# Interface mutations in a minibinder against a helix-turn-helix domain protein

A tryptophan lay between a hydrophobic patch and an arginine-bearing rim at the binding site of the target, a helix-turn-helix domain protein from Posidoniimonas corsicana.

Target sequence: MQQTTRVLDSCRLPVIHIDTLAEHLRVERRWIINHWLKYDGPAGPCPHWRDGQNTFFHVGDLDEWTHRRCLPENR

Starting binder, 89 residues: SLSEEEFLRIIRRIRGRMIRANPDFTEEAIEISVEELAAMESEEEVREMLEDMEIDLSDEELLRRVVSALRAGDKEGAKRILLNYLRAQ

Predicted starting complex, target first:
């Protein structure tokens, strides 16, 4: 039996699926992959994990990483 | 666990950071924000969203100009006001 895990529409959960995140940011998922997951600067790539074809983030990690990513020393 | 309100605040912060860190996407990110702002019923809600995006509102005229454009249904005007302000920073 195959199980597909995705973040449901509840914004109360600390986890968000990459497609839901892309929808909120109005970018393609490939943009997130290329600019956040494959980011090779001093802040390191955006923390995430994968379950099969699905990619997830802790929302708190997104908040902390985007803050660090935008600091001048981490460009 | 994460409340709906806290999730929305975090998304707004992330969007504000995208605007400031990625000039190529600034107009698109502001357009998304203007769609959300246009749905708001009060100036206080507009103020709160802009503050959540970490947009500097020390110049209160920015908020008044944005609210005025939104009340007139002028989403493009509101977008242009915000773009011009952020580019002047």
């Amino acid at each position: 039996m195959q199980q597909t895990t995705r973040v449901l529409d509840s914004c109360r959960l600390p986890v968000i699926h990459i497609d839901t995140l892309a929808e909120h940011l109005r970018v393609e998922r490939r943009w997130i992959i290329n600019h956040w997951l494959k980011y090779d600067g001093p802040a390191g790539p955006c923390p995430h994990w994968r379950d099969g074809q699905n990619t997830f983030f802790h929302v708190g990690d997104l908040d902390e990483w985007t803050h660090r990513r935008c600091l001048p020393e981490n460009r | 666990s994460l409340s709906e309100e806290e999730f929305l605040r975090i998304i707004r912060r992330i969007r504000g950071r995208m605007i400031r860190a990625n000039p190529d996407f600034t107009e698109e990110a502001i357009e998304i924000s203007v769609e959300e702002l246009a749905a708001m019923e009060s100036e206080e809600e507009v103020r709160e969203m802009l503050e959540d995006m970490e947009i500097d509102l020390s110049d209160e005229e920015l908020l008044r100009r944005v609210v005025s454009a939104l009340r007139a249904g002028d989403k493009e005007g509101a977008k242009r006001i915000l773009l011009n302000y952020l580019r002047a920073q």

All structures and outcomes were computed from models of the interface, and none was measured. The binder's first helix lay across target H24, L25, W36, V59, L62 and D63, while the following loop and second helix met the tryptophan, target W31, and target R26. Each variant was compared with the reference, the best design up to that point.

1. F7H replaced a first-helix phenylalanine that rested against target I16, H24 and V59. The variant was predicted to underperform the reference in binding and was dropped. The histidine only grazed target P14, suggesting that a smaller, more polar ring covered this largely hydrophobic patch poorly.

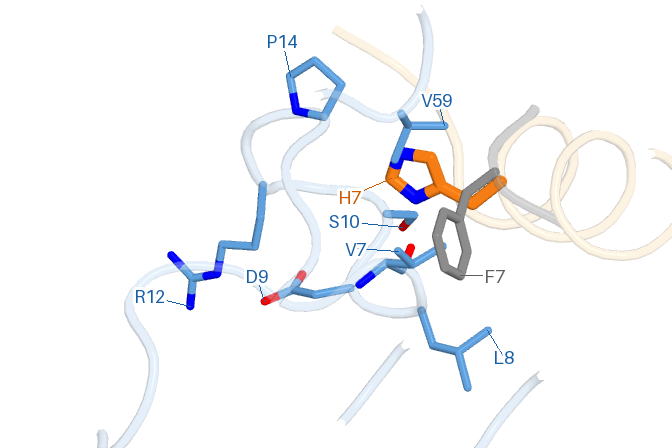
F7H near target R12, P14 and V59, with the old side chain gray, the new one orange and target residues blue. Each close-up shows one of several predicted models, with close polar atoms joined by dashes; the text follows the consensus of the predictions, so the two can differ.

2. R15Q changed a first-helix arginine that hydrogen-bonded to the backbone of target H24. The modelled complex stayed about as strong as before, and the reference was retained. Glutamine made the same bond, which evidently needed no positive charge.

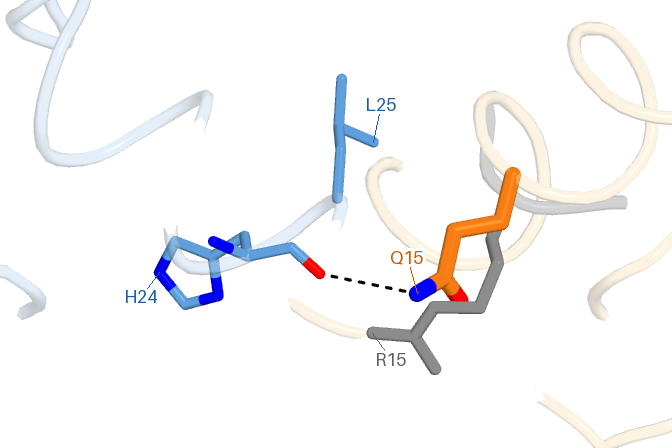
R15Q beside target H24 and L25.

3. N22Y/I32F altered a loop asparagine that touched target W31 and a second-helix isoleucine that touched target R26. Here the pair raised predicted binding, and the variant became the reference. Binder Y22 hydrogen-bonded to the side chain and backbone of target R69 and lay against target C70 and R75, while binder F32 covered target R26 and V27. The larger rings probably extended the interface, although neither mutation could be credited alone.

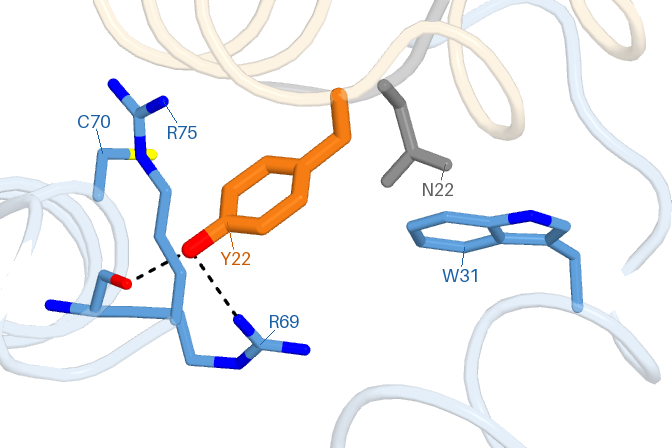
N22Y among target W31, R69, C70 and R75.

4. R17Q replaced a first-helix arginine that formed a salt bridge with target D63, hydrogen-bonded to its backbone and to target T66, and touched target H67. Computed binding was judged equivalent, so the reference stood. Glutamine lost target D63 but kept the T66 bond and added one to the H67 backbone, which may have compensated.

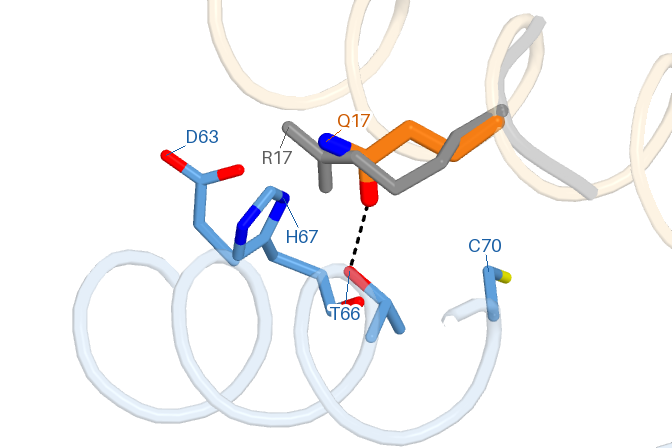
R17Q with target D63, T66, H67 and C70.

5. M53H changed a third-helix methionine that lay against target R26. This binder fell short of the reference in predicted binding and was set aside. Histidine still touched target R26, but that arginine's salt bridge with binder D52 disappeared. The rigid ring may have accommodated the arginine less well than flexible methionine.

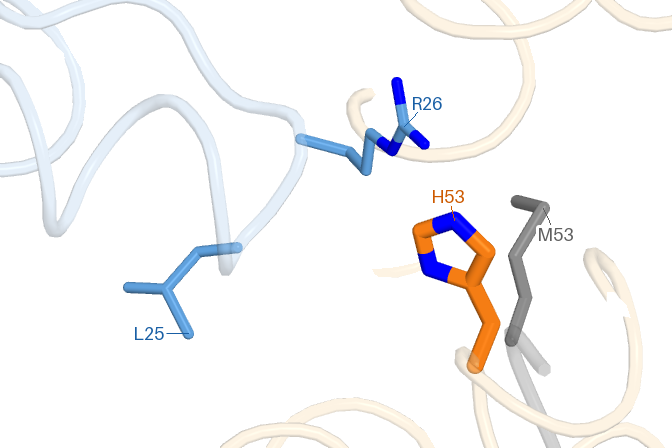
M53H near target L25 and R26.

6. E28N/A29K changed neighbours in the second helix, where the glutamate contacted target V27 and W31 and the alanine contacted target R26. Owing to these mutations, the modelled complex weakened greatly, and neither was kept. Both new residues merely brushed the target, binder F32 lost target V27, and the salt bridge from binder D52 to target R26 broke. A long, positive lysine beside that arginine may have disturbed the target loop, but its effect was not isolated.

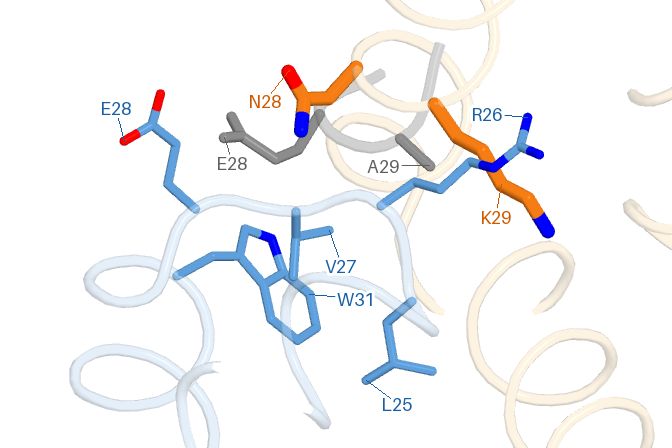
E28N/A29K with target L25, R26, V27, E28 and W31.

7. Y22V replaced the loop tyrosine that hydrogen-bonded to target R69 and contacted target C70 and R75. The mutation lowered predicted binding and was rejected. Valine scarcely reached target R69, and the binder shifted on the target. A short, nonpolar side chain probably lacked both the reach and the polar group to engage this rim.

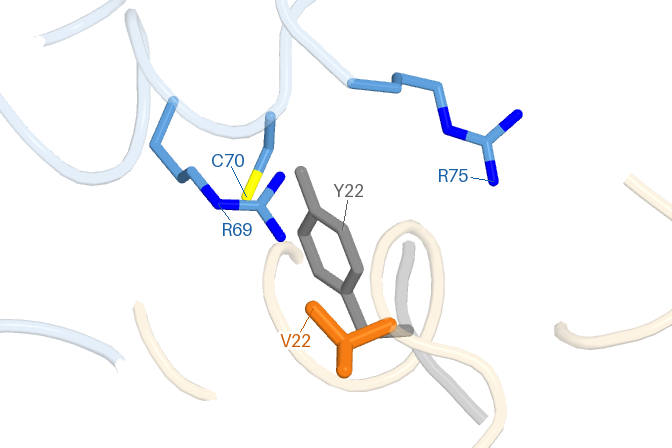
Y22V beside target R69, C70 and R75.

8. S33G removed a second-helix side chain where the binder hydrogen-bonded to target R26. Against the reference, computed binding was judged worse, and serine stayed. Glycine made no lasting contact, and the links from binder D52 to target R26 and from binder R15 to the target H24 backbone also vanished. Serine may have helped position the target loop, and glycine also tends to destabilize helices.

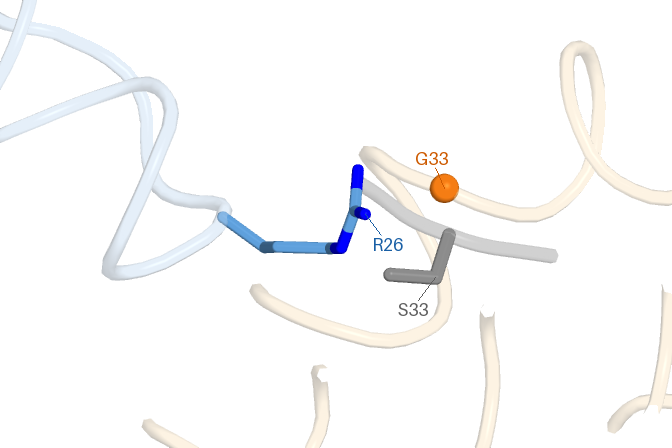
S33G next to target R26.

9. I14V/E36F changed a first-helix isoleucine seated against target W36, L62, D63 and T66, and a second-helix glutamate salt-bridged to target R26. The variant was predicted to bind less well than the reference and was dropped. Valine retained only target L62 and T66, while phenylalanine found no stable partner. Reduced packing, the missing charge pair or both could have been responsible.

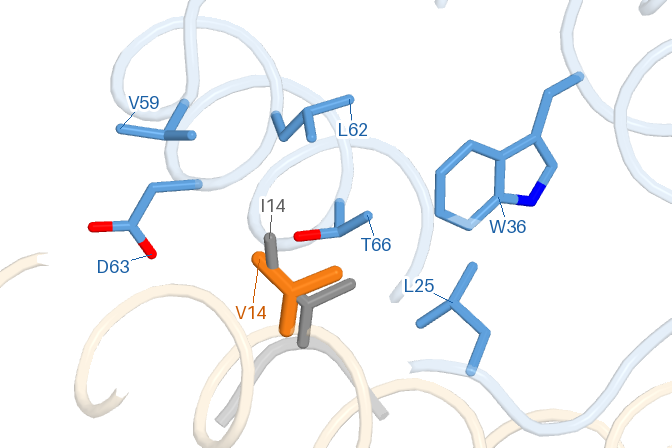
I14V among target L25, W36, V59, L62, D63 and T66.

10. D24I/M49D replaced a second-helix aspartate that grazed target W31 and a third-helix methionine that contacted target R26. With these mutations the modelled complex weakened, leaving the reference unchanged. Neither new residue held a target contact. Aspartate may have been too short to replace methionine against the arginine, despite its complementary charge, but the mutations were not tested separately.

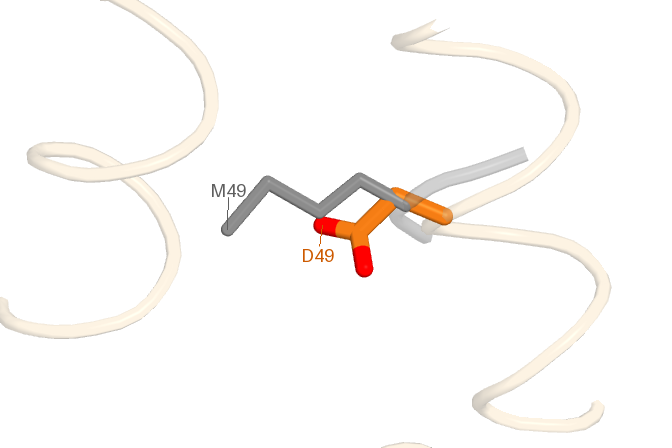
M49D, with the old binder superimposed on the new pose.

11. S1V/M18S changed the terminal serine, which touched target C11, and a first-helix methionine lying against target W31 and W36. Here the pair reduced predicted binding and was not retained. Valine only brushed target R12, and the new serine hardly reached target W36. Loss of nonpolar cover over the tryptophans was a plausible cause, though S1V may have contributed.

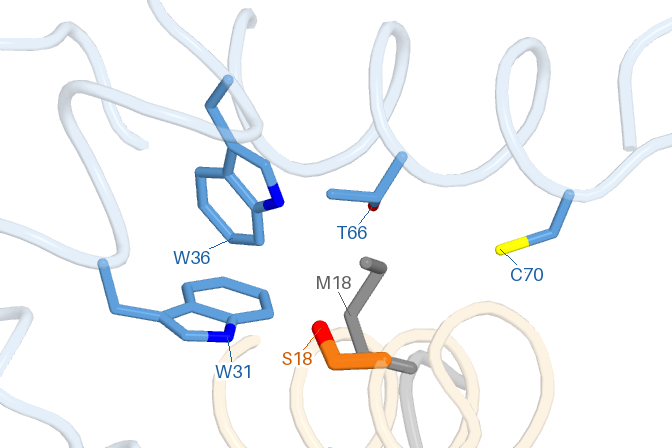
M18S with target W31, W36, T66 and C70.

12. Y22E put an acidic residue in place of the loop tyrosine that engaged target R69, C70 and R75. Its computed binding was judged comparable to that of the reference, which kept tyrosine. Glutamate formed a salt bridge with target R69 and leaned on target W31. Together with Y22V, this suggested that the position needed a polar group able to reach target R69, with or without a ring.

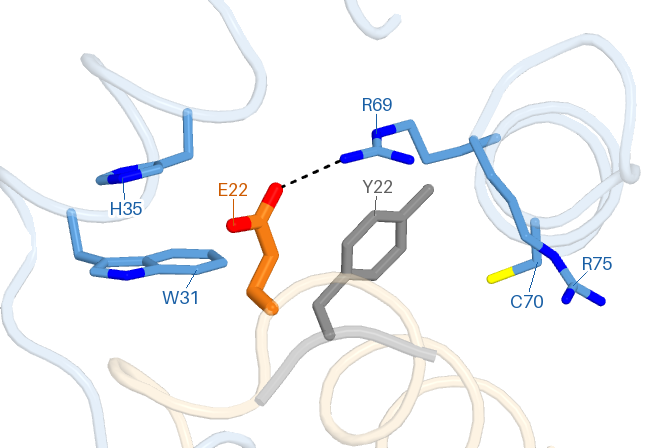
Y22E among target W31, H35, R69, C70 and R75.

13. F25V shortened a second-helix residue that contacted target L25, V27 and W31. This binder was predicted to outperform the reference and replaced it. Valine touched only target W31, but the binder settled differently, bringing its M18 against target L25 and V27 and its Y22 against target W31. The smaller side chain may have let these neighbours fit better, outweighing lost contacts such as binder F7 with target I16.

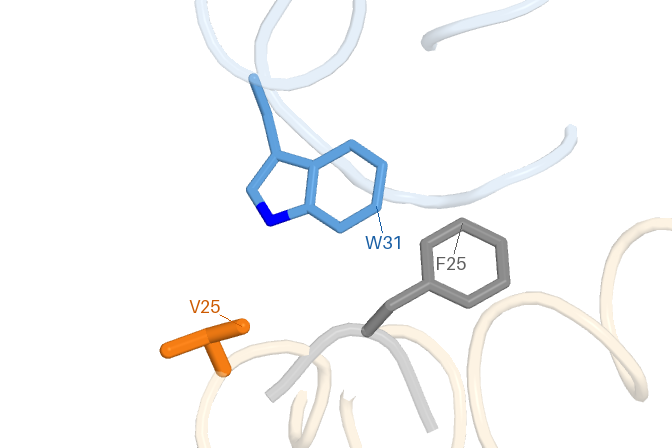
F25V beside target W31, with the old binder overlaid on the new pose.

14. T26R replaced a second-helix threonine that touched target W31. Owing to this mutation, the modelled complex strengthened, and the arginine was carried forward. It made no persistent target contact, so its own interactions did not explain the gain. The effect may have been indirect, since binder Y22 now reached target W36 and binder V25 reached target V27.

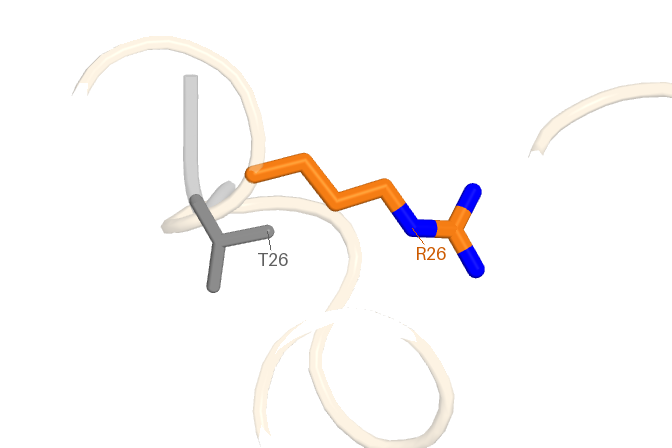
T26R in the binder, with the old binder superimposed on the new pose.

15. S3A/R13K changed a first-helix serine with no stable target contact and an arginine salt-bridged to target D63. The pair lowered predicted binding and was discarded. Alanine grazed target C11 and R12, and lysine preserved the salt bridge, so the contacts offered no clear explanation. Arginine's broader charged group may have suited the aspartate better, or serine may have stabilized the start of the helix.

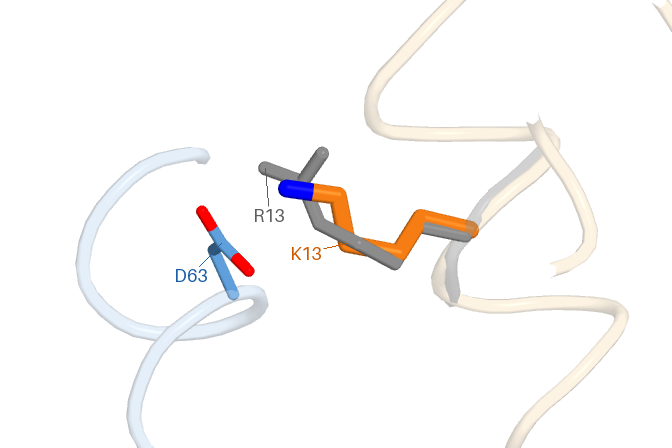
R13K next to target D63.

16. R17H replaced the first-helix arginine that bonded to target D63 and T66 and lay along target H67 and C70. Computed binding was judged far worse than that of the reference, and arginine stayed. Histidine lost target D63, kept the other partners and bonded to the target H67 backbone. Glutamine had tolerated a similar exchange in an earlier reference, so the lost salt bridge alone seemed an insufficient explanation. The ring's rigidity or the intervening mutations may have mattered.

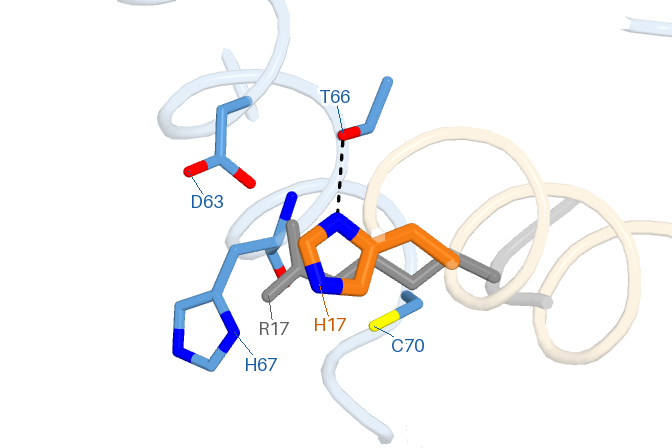
R17H with target D63, T66, H67 and C70.

17. R15Y/L86F changed the first-helix arginine that bonded to the target H24 backbone and touched target L25, along with a fifth-helix leucine that had no lasting target contact. The variant surpassed the reference in predicted binding, and both mutations were kept. Binder Y15 lay against target L25 and R26, while binder F86 remained unengaged. Binder F7 also gained target H24, and binder Y22 bonded to the target H35 backbone. A neutral ring may have suited target R26 better than another positive charge, although R15Y was not tested alone.

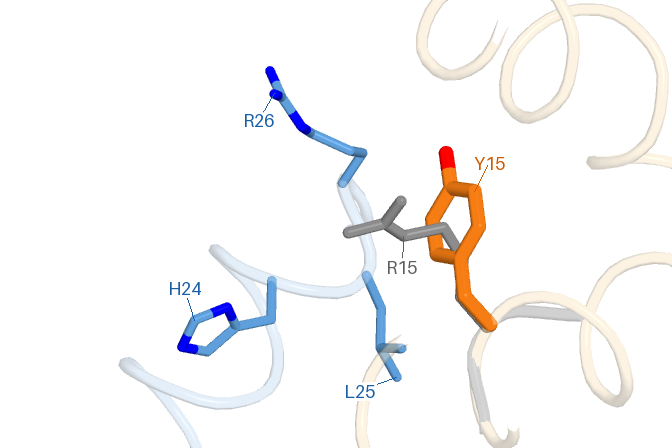
R15Y beside target H24, L25 and R26.

18. R20Q neutralized a first-helix arginine that sat near the likewise positive target R75. The modelled complex remained about as strong, and the mutation was not adopted. Glutamine removed the charge pairing and touched target C70, while binder Y15 lost target R26. Either the repulsion was mild or these changes may have offset each other.

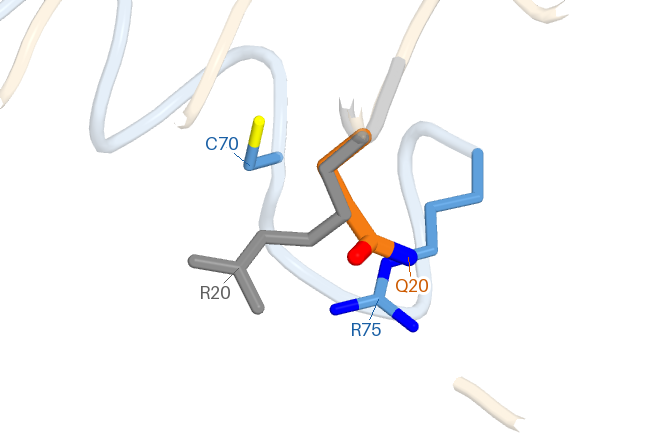
R20Q near target C70 and R75.

19. R13N/I14V shortened adjacent first-helix residues, the arginine salt-bridged to target D63 and the isoleucine set against target W36, L62, D63 and T66. Here the mutations reduced predicted binding, and the reference stood. Asparagine barely reached target D63, and valine lost that residue while keeping its other partners. A looser hold on the aspartate was a likely cause, but it could not be assigned to either mutation.

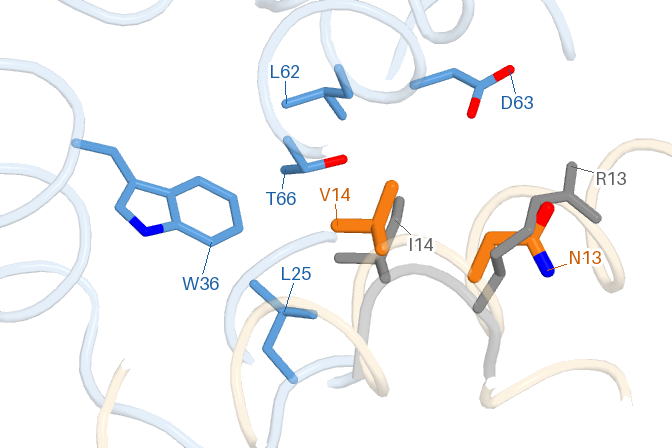
R13N/I14V among target L25, W36, L62, D63 and T66.

The best design overall came from variant 17 and carried R15Y/N22Y/F25V/T26R/I32F/L86F. It was predicted to bind far better than the starting binder, and its interface was modelled with confidence.

Final sequence: SLSEEEFLRIIRRIYGRMIRAYPDVREEAIEFSVEELAAMESEEEVREMLEDMEIDLSDEELLRRVVSALRAGDKEGAKRILLNYFRAQ

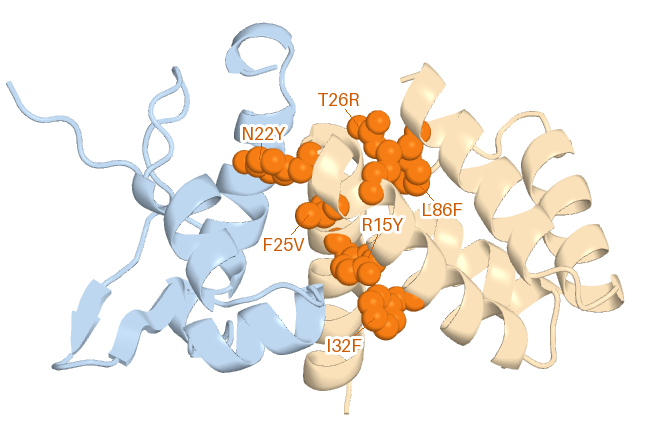
The whole final complex, with the target pale blue, the binder pale orange and side chains that differ from the start as orange spheres.

Against this target, the predictions favored a first helix with a substantial hydrophobic face. Binder F7, I10 and I11 covered the region of target I16, H24 and V59, while binder I14 and M18 covered target L25, W31, W36 and L62. Alongside them, binder R13 and R17 paired with target D63, although glutamine was tolerated at position 17. Binder position 22 did best with tyrosine or glutamate, polar residues long enough to engage target R69. Valine was preferred to phenylalanine at binder position 25, and arginine to threonine at 26. Aromatic residues at binder positions 15 and 32 lay against target R26, each supported only as part of a double mutation.

The predictions disfavored histidine at binder positions 7, 17 and 53, valine at 22 and glycine at 33. Double mutants that shortened binder residues 13, 14 or 18, or placed lysine at 29, also fared worse. Declines repeatedly accompanied lost contacts with target R26, so the models favored preserving the acidic, hydrogen-bonding and methionine side chains around that arginine.